# Designing a minibinder against phenolic acid decarboxylase

The target was a Bacillus protein annotated as phenolic acid decarboxylase, possibly a single domain of it. The binding site spread across several β-strands and their neighboring loops and helices. The binder had 64 residues, with four strands followed by a short helix.

Target sequence: MTKQGRPHAAMISAGEILAVSSTNLRIALWKNTTTVKSLLHSGQALFIAWHGGAAYYVTLECEALPPLKEAKYERERFSCRVISVKEDRAKYADLTSGPAIQLHEPESVLKRWSETLEELKQ

Starting binder: QDDFEQELVVQDSKGKKRLVAEARPDPDSNKVEGFGRLVNPYYTPPDAADDDDDDDQFAADAAQ

The predicted pose of the binder on its target:
Amino acid sequence: MTKQGRPHAAMISAGEILAVSSTNLRIALWKNTTTVKSLLHSGQALFIAWHGGAAYYVTLECEALPPLKEAKYERERFSCRVISVKEDRAKYADLTSGPAIQLHEPESVLKRWSETLEELKQ
Amino acid sequence: QDDFEQELVVQDSKGKKRLVAEARPDPDSNKVEGFGRLVNPYYTPPDAADDDDDDDQFAADAAQ
Repeated sequence: MTKQGRPHAAMISAGEILAVSSTNLRIALWKNTTTVKSLLHSGQALFIAWHGGAAYYVTLECEALPPLKEAKYERERFSCRVISVKEDRAKYADLTSGPAIQLHEPESVLKRWSETLEELKQ
Repeated sequence: QDDFEQELVVQDSKGKKRLVAEARPDPDSNKVEGFGRLVNPYYTPPDAADDDDDDDQFAADAAQ
């Protein structure tokens, strides 16, 4: 077994990922984090989400996007091609929820999420 | 205040579109179900310091 790397995981919010098409996602990540460093090195990510009774595992190949000239938020942005989608659903149960968060300051957070998604479209 | 809503529809290798994630904040509780998790291999460069304590996405967001 080579010791080339270790798995790394981070939570990602609804304001940080966007489907620009059904085969291409974009992700906005905070700079100088292990997530960004790992993604820059490997170009590989697995996006895990929960919906409709099942877990979904979306395999991605990601490439850094050029920085925006006048961005309101300083994020590392990635263009991610959808390689595969796997549905994981138990035969004996339905998945009832993924994790949930409660926003301390919802108006400001939702505003930032909306603006971040708009910047992802550029 | 705008209603925030986010959906992710992705296409599998056979061309079938799947709704894999949806987020809509509950206006009464300000709860949003967690949207997702990003997992990737981590490559530790040979000269990297022990920086495993560094914040990542959620914690970095809170450090304004």

Every structure and binding effect here was computed, not measured. A script chose the binder edits, and each mutant was compared with the parent sequence, meaning the best design up to that point.

## The binder's strands and the loop between the third and fourth

Predicted affinity for A21P + N40G was severely compromised, and no reliable pose emerged. Binder Ala21 had only grazed the target, while Asn40 had paired its backbone with target His8 and hydrogen-bonded to Ser38. Proline lacks a backbone NH and glycine is very flexible, so either could have unsettled its strand.

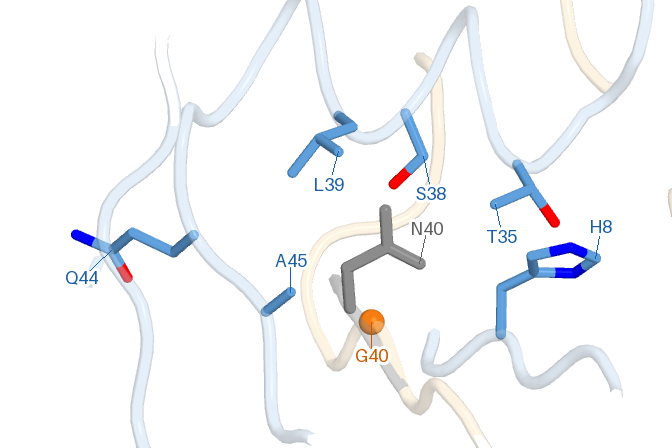
N40G near target His8, Ser38 and Ala45, with the old side chain gray, the new one orange and target residues blue. In every panel, a dashed line is a polar contact in that particular model; the description keeps to bonds found in a majority of the models.

When K31L + L38A was modeled, the complex was destabilized. Binder position 31 still touched target Gln102. Ala38 kept its backbone pairing with target Ala10 but lost leucine's contacts with Ile27, Leu29, Ala45 and Phe47. That emptied hydrophobic pocket was the likelier cause, though neither edit was tried alone.

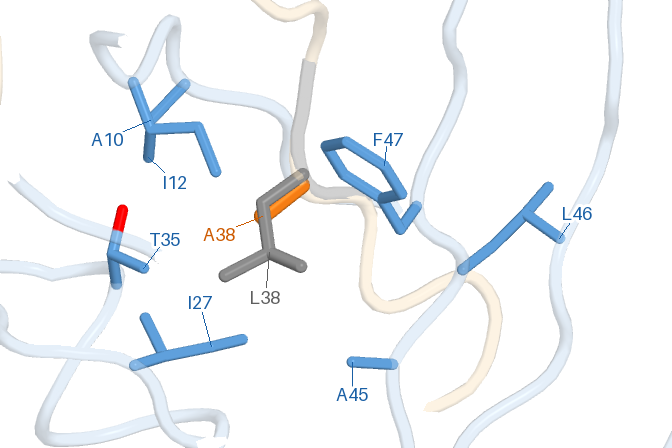
L38A among target Ala10, Ile27, Ala45 and Phe47.

V10R sharply reduced predicted target engagement, leaving no trustworthy pose. Binder Val10 had nestled against target Leu25, Val82 and Val85, a greasy patch that probably could not accommodate a long, charged side chain.

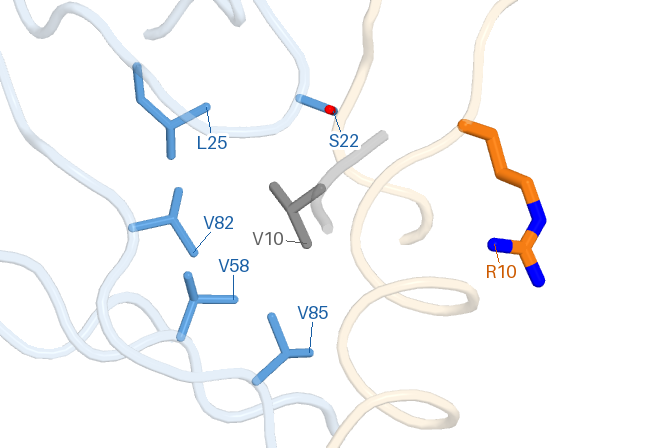
V10R laid onto the parent's pose, near target Leu25, Val82 and Val85.

The model suggested that F35Q left affinity higher than before. Binder Phe35 had rested on target Ser13, Ala14, Ile17 and Phe47. Gln35 instead hydrogen-bonded to the backbone of target Ala14, paired its own backbone with Pro99, and lay against Pro99 and Ile101. An amide can satisfy backbone polar groups that a phenyl ring merely covers, which may explain the gain. This mutant became the parent sequence.

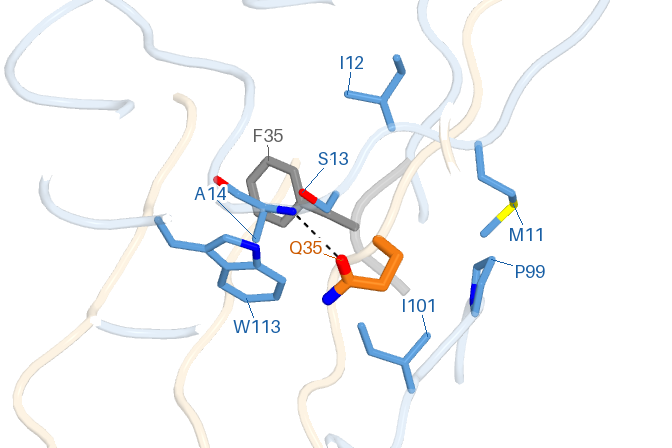
F35Q beside target Ala14, Pro99 and Ile101.

## The N-terminus, middle strands and helix

Predicted affinity for D2E was essentially unaltered. Binder Asp2 had no lasting contact, and the longer glutamate only brushed target Leu110. The parent sequence stayed, as it did after any tie or loss.

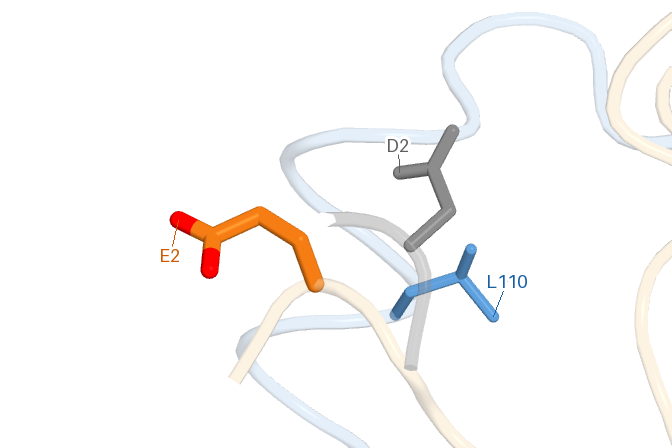
D2E near target Leu110.

Modeling V20I left the complex about as stable as before. Binder Val20 had leaned on target Tyr56, and isoleucine also reached Phe47. The extra carbon apparently fitted this aromatic surface without adding much.

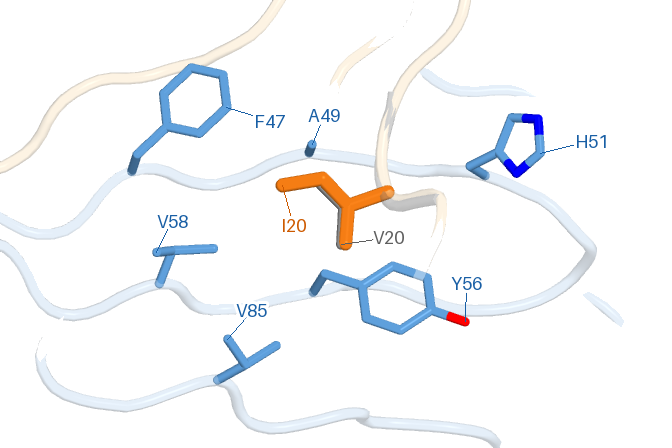
V20I near target Phe47 and Tyr56.

With K31T + D61E, computed engagement was comparable to the parent's. Binder Thr31 only skimmed target Ala100, where lysine had packed. Glu61 lost aspartate's contact with target Trp30 and its salt bridge to Arg112, but also escaped the like charge of Glu16, so these effects may have offset each other.

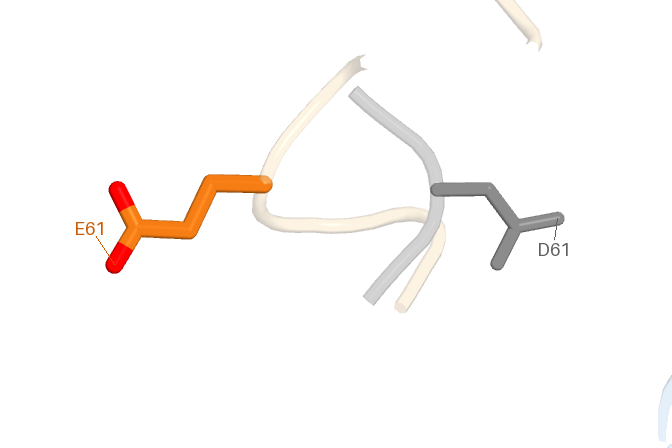
D61E with the old binder laid onto the new pose and no target residue close enough to draw.

A60L left predicted affinity roughly where it was. Alanine and leucine both sat against target Trp30, suggesting that a small side chain already sufficed on this face of the binder's helix.

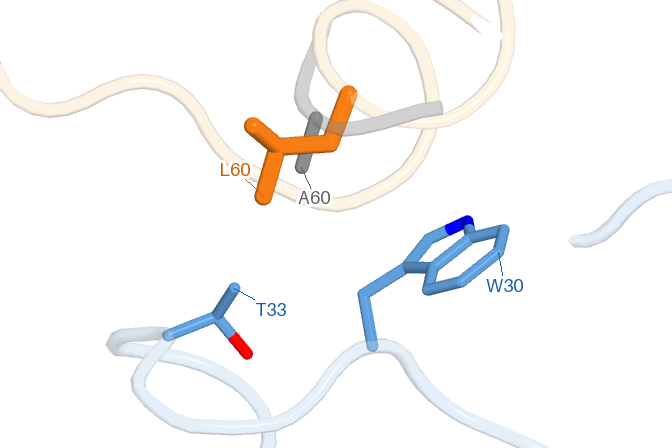
A60L beside target Trp30 and Thr33.

## Contacts around target His51, Val85 and His41

Predicted affinity for L19Y was badly compromised. Binder Leu19 had packed against target His51 and hydrogen-bonded to it through the backbone, whereas tyrosine made only glancing contact with His51 and Tyr56. Binder Gly34 also lost its pairing with target Pro99. The bulkier ring may have prevented the strand from seating closely.

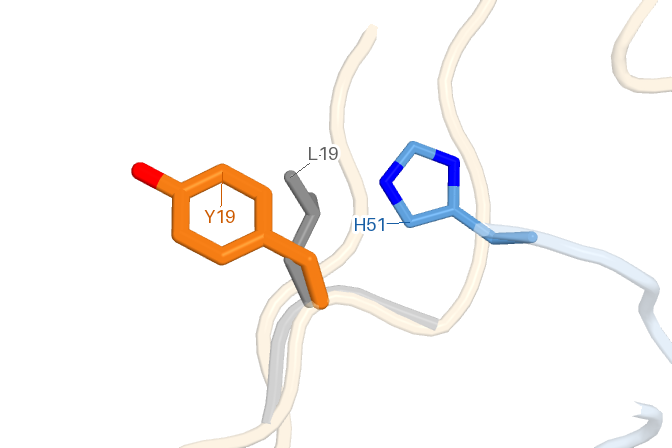
L19Y next to target His51.

When V10L + E33L was modeled, the complex became less stable. Binder Leu10 kept target Leu25 and reached Val58 and Val82 but left Val85, while Leu33 touched Ala100 as glutamate had. Binder Leu19 and Glu22 both lost hydrogen bonds to target His51. Leucine at 10 may have nudged the strands apart, but either edit could have been responsible.

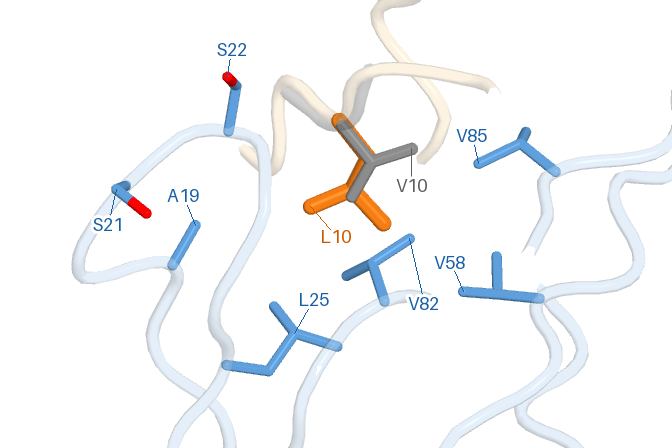
V10L among target Leu25, Val58, Val82 and Val85.

Y43W had little effect on predicted engagement. Like tyrosine, binder Trp43 touched target Gln4 and His41 and hydrogen-bonded through its backbone to Ser38, although it no longer packed on that serine. Either ring seemed adequate for this loop.

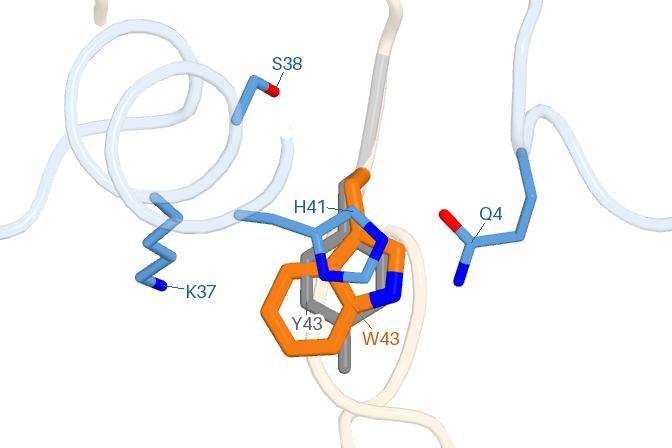
Y43W near target Gln4, Ser38 and His41.

The model suggested that A21Y + R37V left affinity about level. Binder Tyr21 reached target Ala14, Ile17, Phe47 and Ala49, well beyond alanine's range, but binder Gln6 lost its hold on Ala14, perhaps canceling the benefit. Val37 preserved arginine's backbone pairing with target Ile48 and its contacts with Met11, Ile48 and Trp50.

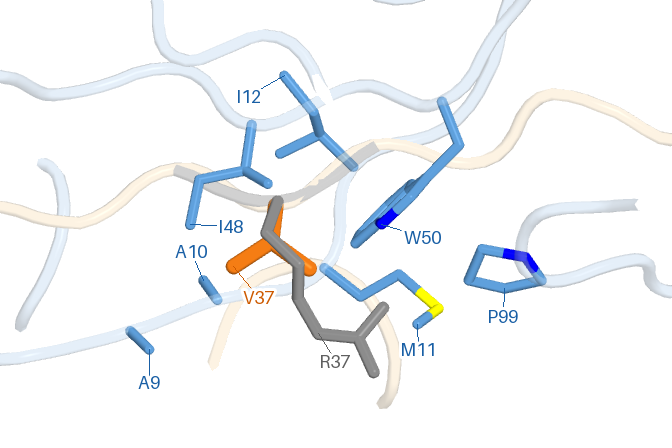
R37V near target Met11, Ile48 and Trp50.

## The binder's tail and the target's Pro99–Leu110 stretch

Predicted affinity for A63V was much the same as the parent's. Binder Ala63 had touched target Arg112 and valine found no steady partner, so this contact probably mattered little.

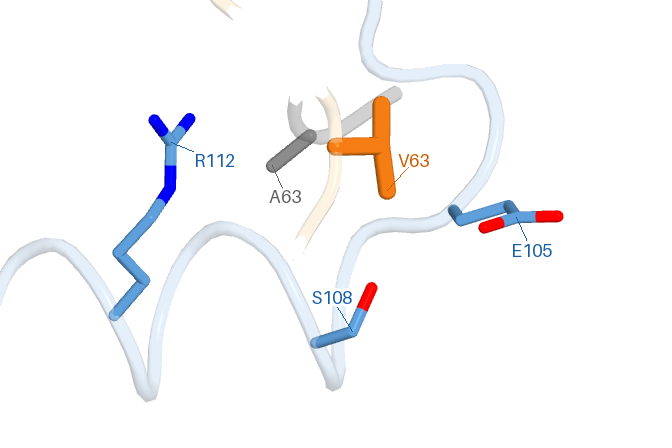
A63V near target Arg112.

Modeling Q57R destabilized the complex. Binder Gln57 had packed against target Ala10, Leu29 and Trp30, hydrogen-bonding to Thr33 and the Trp30 backbone. Arginine held none of these, and neighboring binder Asp56 lost hydrogen bonds to target His8 and Thr35. The niche appeared to suit a neutral amide better than a longer cation.

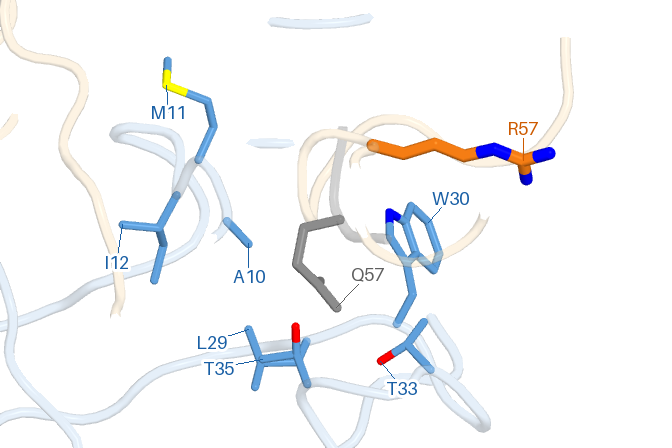
Q57R near target Ala10, Leu29, Trp30 and Thr33.

E33N reduced computed engagement. Binder Glu33 had lain against target Ala100, while the shorter asparagine hardly reached it, and binder Gly34 lost its pairing with target Pro99. Lost reach may have contributed, but it could not account for the earlier leucine mutant, which kept the Ala100 contact.

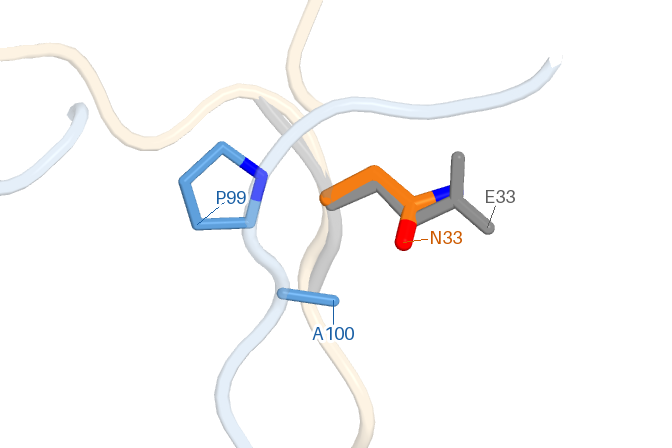
E33N beside target Pro99 and Ala100.

The model suggested that P25Y + R37V raised affinity. Binder Pro25 had touched only target Leu110, whereas tyrosine spread across Leu103, Pro106 and Leu110. Val37 kept the pairing with target Ile48 and the Trp50 contact, though it no longer packed on Met11 or Ile48. Broader hydrophobic cover by the ring was a plausible explanation, but neither edit was isolated. Both joined F35Q in the parent sequence.

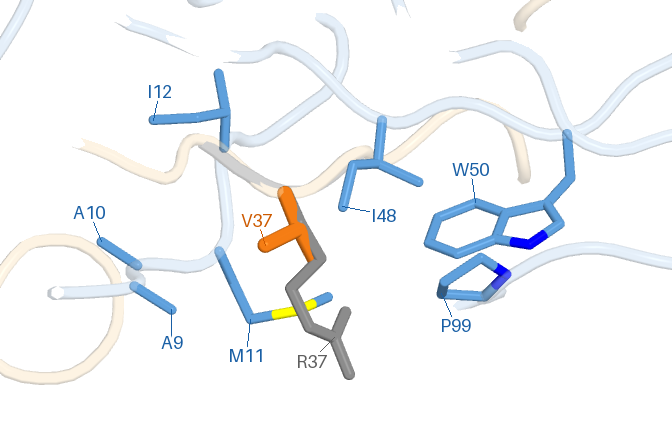
R37V beside target Ile48 and Trp50.

## Target Arg112 and the target's N-terminus

Predicted affinity for A21Y + D61E was largely unaltered. Binder Tyr21 packed against target Ala14, Phe47 and Ala49, while binder Gln6 again lost its hydrogen bond to Ala14. Glu61 kept the salt bridge to target Arg112 and added a hydrogen bond to Trp113, but remained near Glu16. The new contacts brought no evident advantage.

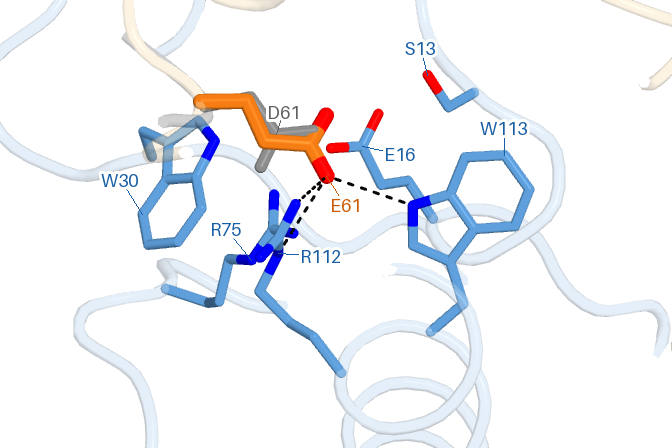
D61E among target Glu16, Trp30, Arg112 and Trp113.

When D61E was modeled alone, the complex was about as stable as before. This time binder Glu61 only grazed target Trp30 and Arg112. Mutants with and without the salt bridge had all tied, suggesting that it contributed little overall.

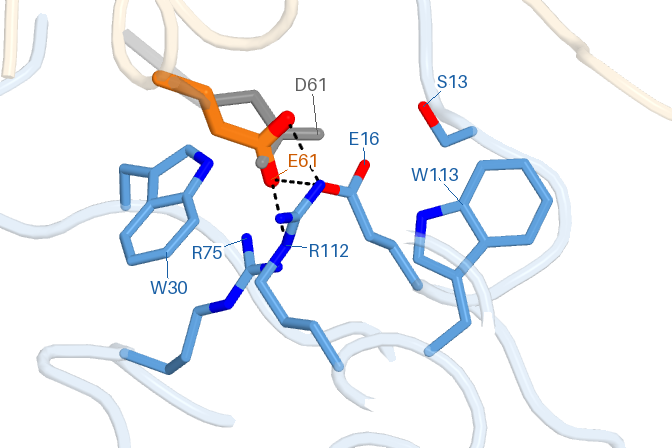
D61E near target Trp30 and Arg112.

V9P + Y42N lowered predicted engagement. Binder position 9 stayed in faint contact with target Ala19, Ser21 and Ser22. Asn42 kept the backbone pairing with target Gly5 and Arg6 and added a hydrogen bond to Ser38, but lost tyrosine's contacts with Gln4 and Thr34. Either the missing ring or a proline within a strand could have caused the drop.

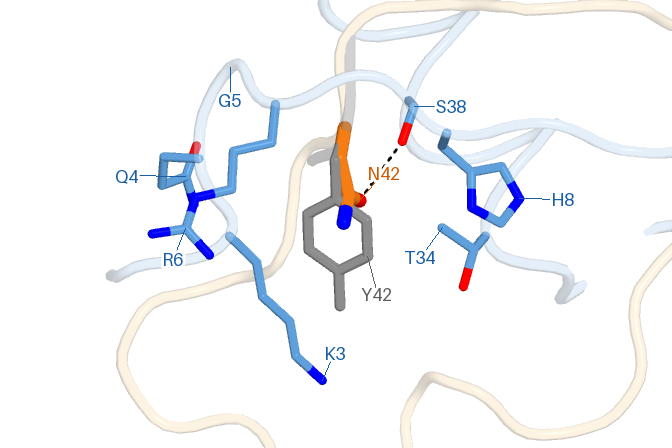
Y42N near target Gln4, Gly5, Arg6, Thr34 and Ser38.

## The whole interface

The best design carried P25Y + F35Q + R37V. Its predicted binding was far better than the starting binder's, and its interface was modeled with confidence.

Final binder: QDDFEQELVVQDSKGKKRLVAEARYDPDSNKVEGQGVLVNPYYTPPDAADDDDDDDQFAADAAQ

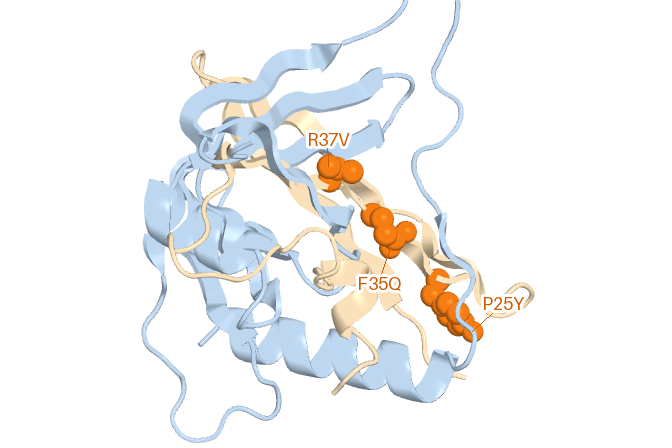
The final complex, with the target pale blue, the binder pale orange and side chains that differ from the start as orange spheres.

The predictions favored an interface built on backbone pairing, with binder residues 36 to 42 running along target strands at Gly5–Ile12 and Leu46–Ile48. Around that framework they favored well-fitted hydrophobic side chains on the binder: valine at 10 against target Leu25, Val82 and Val85, leucine at 19 against His51, and leucine at 38 against Ile27, Ala45 and Phe47. Tyrosine at 25, paired with valine at 37, and tyrosine at 42 were also favored, on less direct evidence.

Near the target's backbone at Ala14 and Trp30, the predictions favored glutamine at binder positions 35 and 57, respectively, and glutamate remained the best residue tried at 33. Binder positions 2, 20, 43, 60, 61 and 63 tolerated the substitutions tried without benefiting. The models argued against arginine at 10 or 57, tyrosine at 19 and asparagine at 33 and, more tentatively, against shrinking Leu38 or putting proline or glycine into the binder's strands.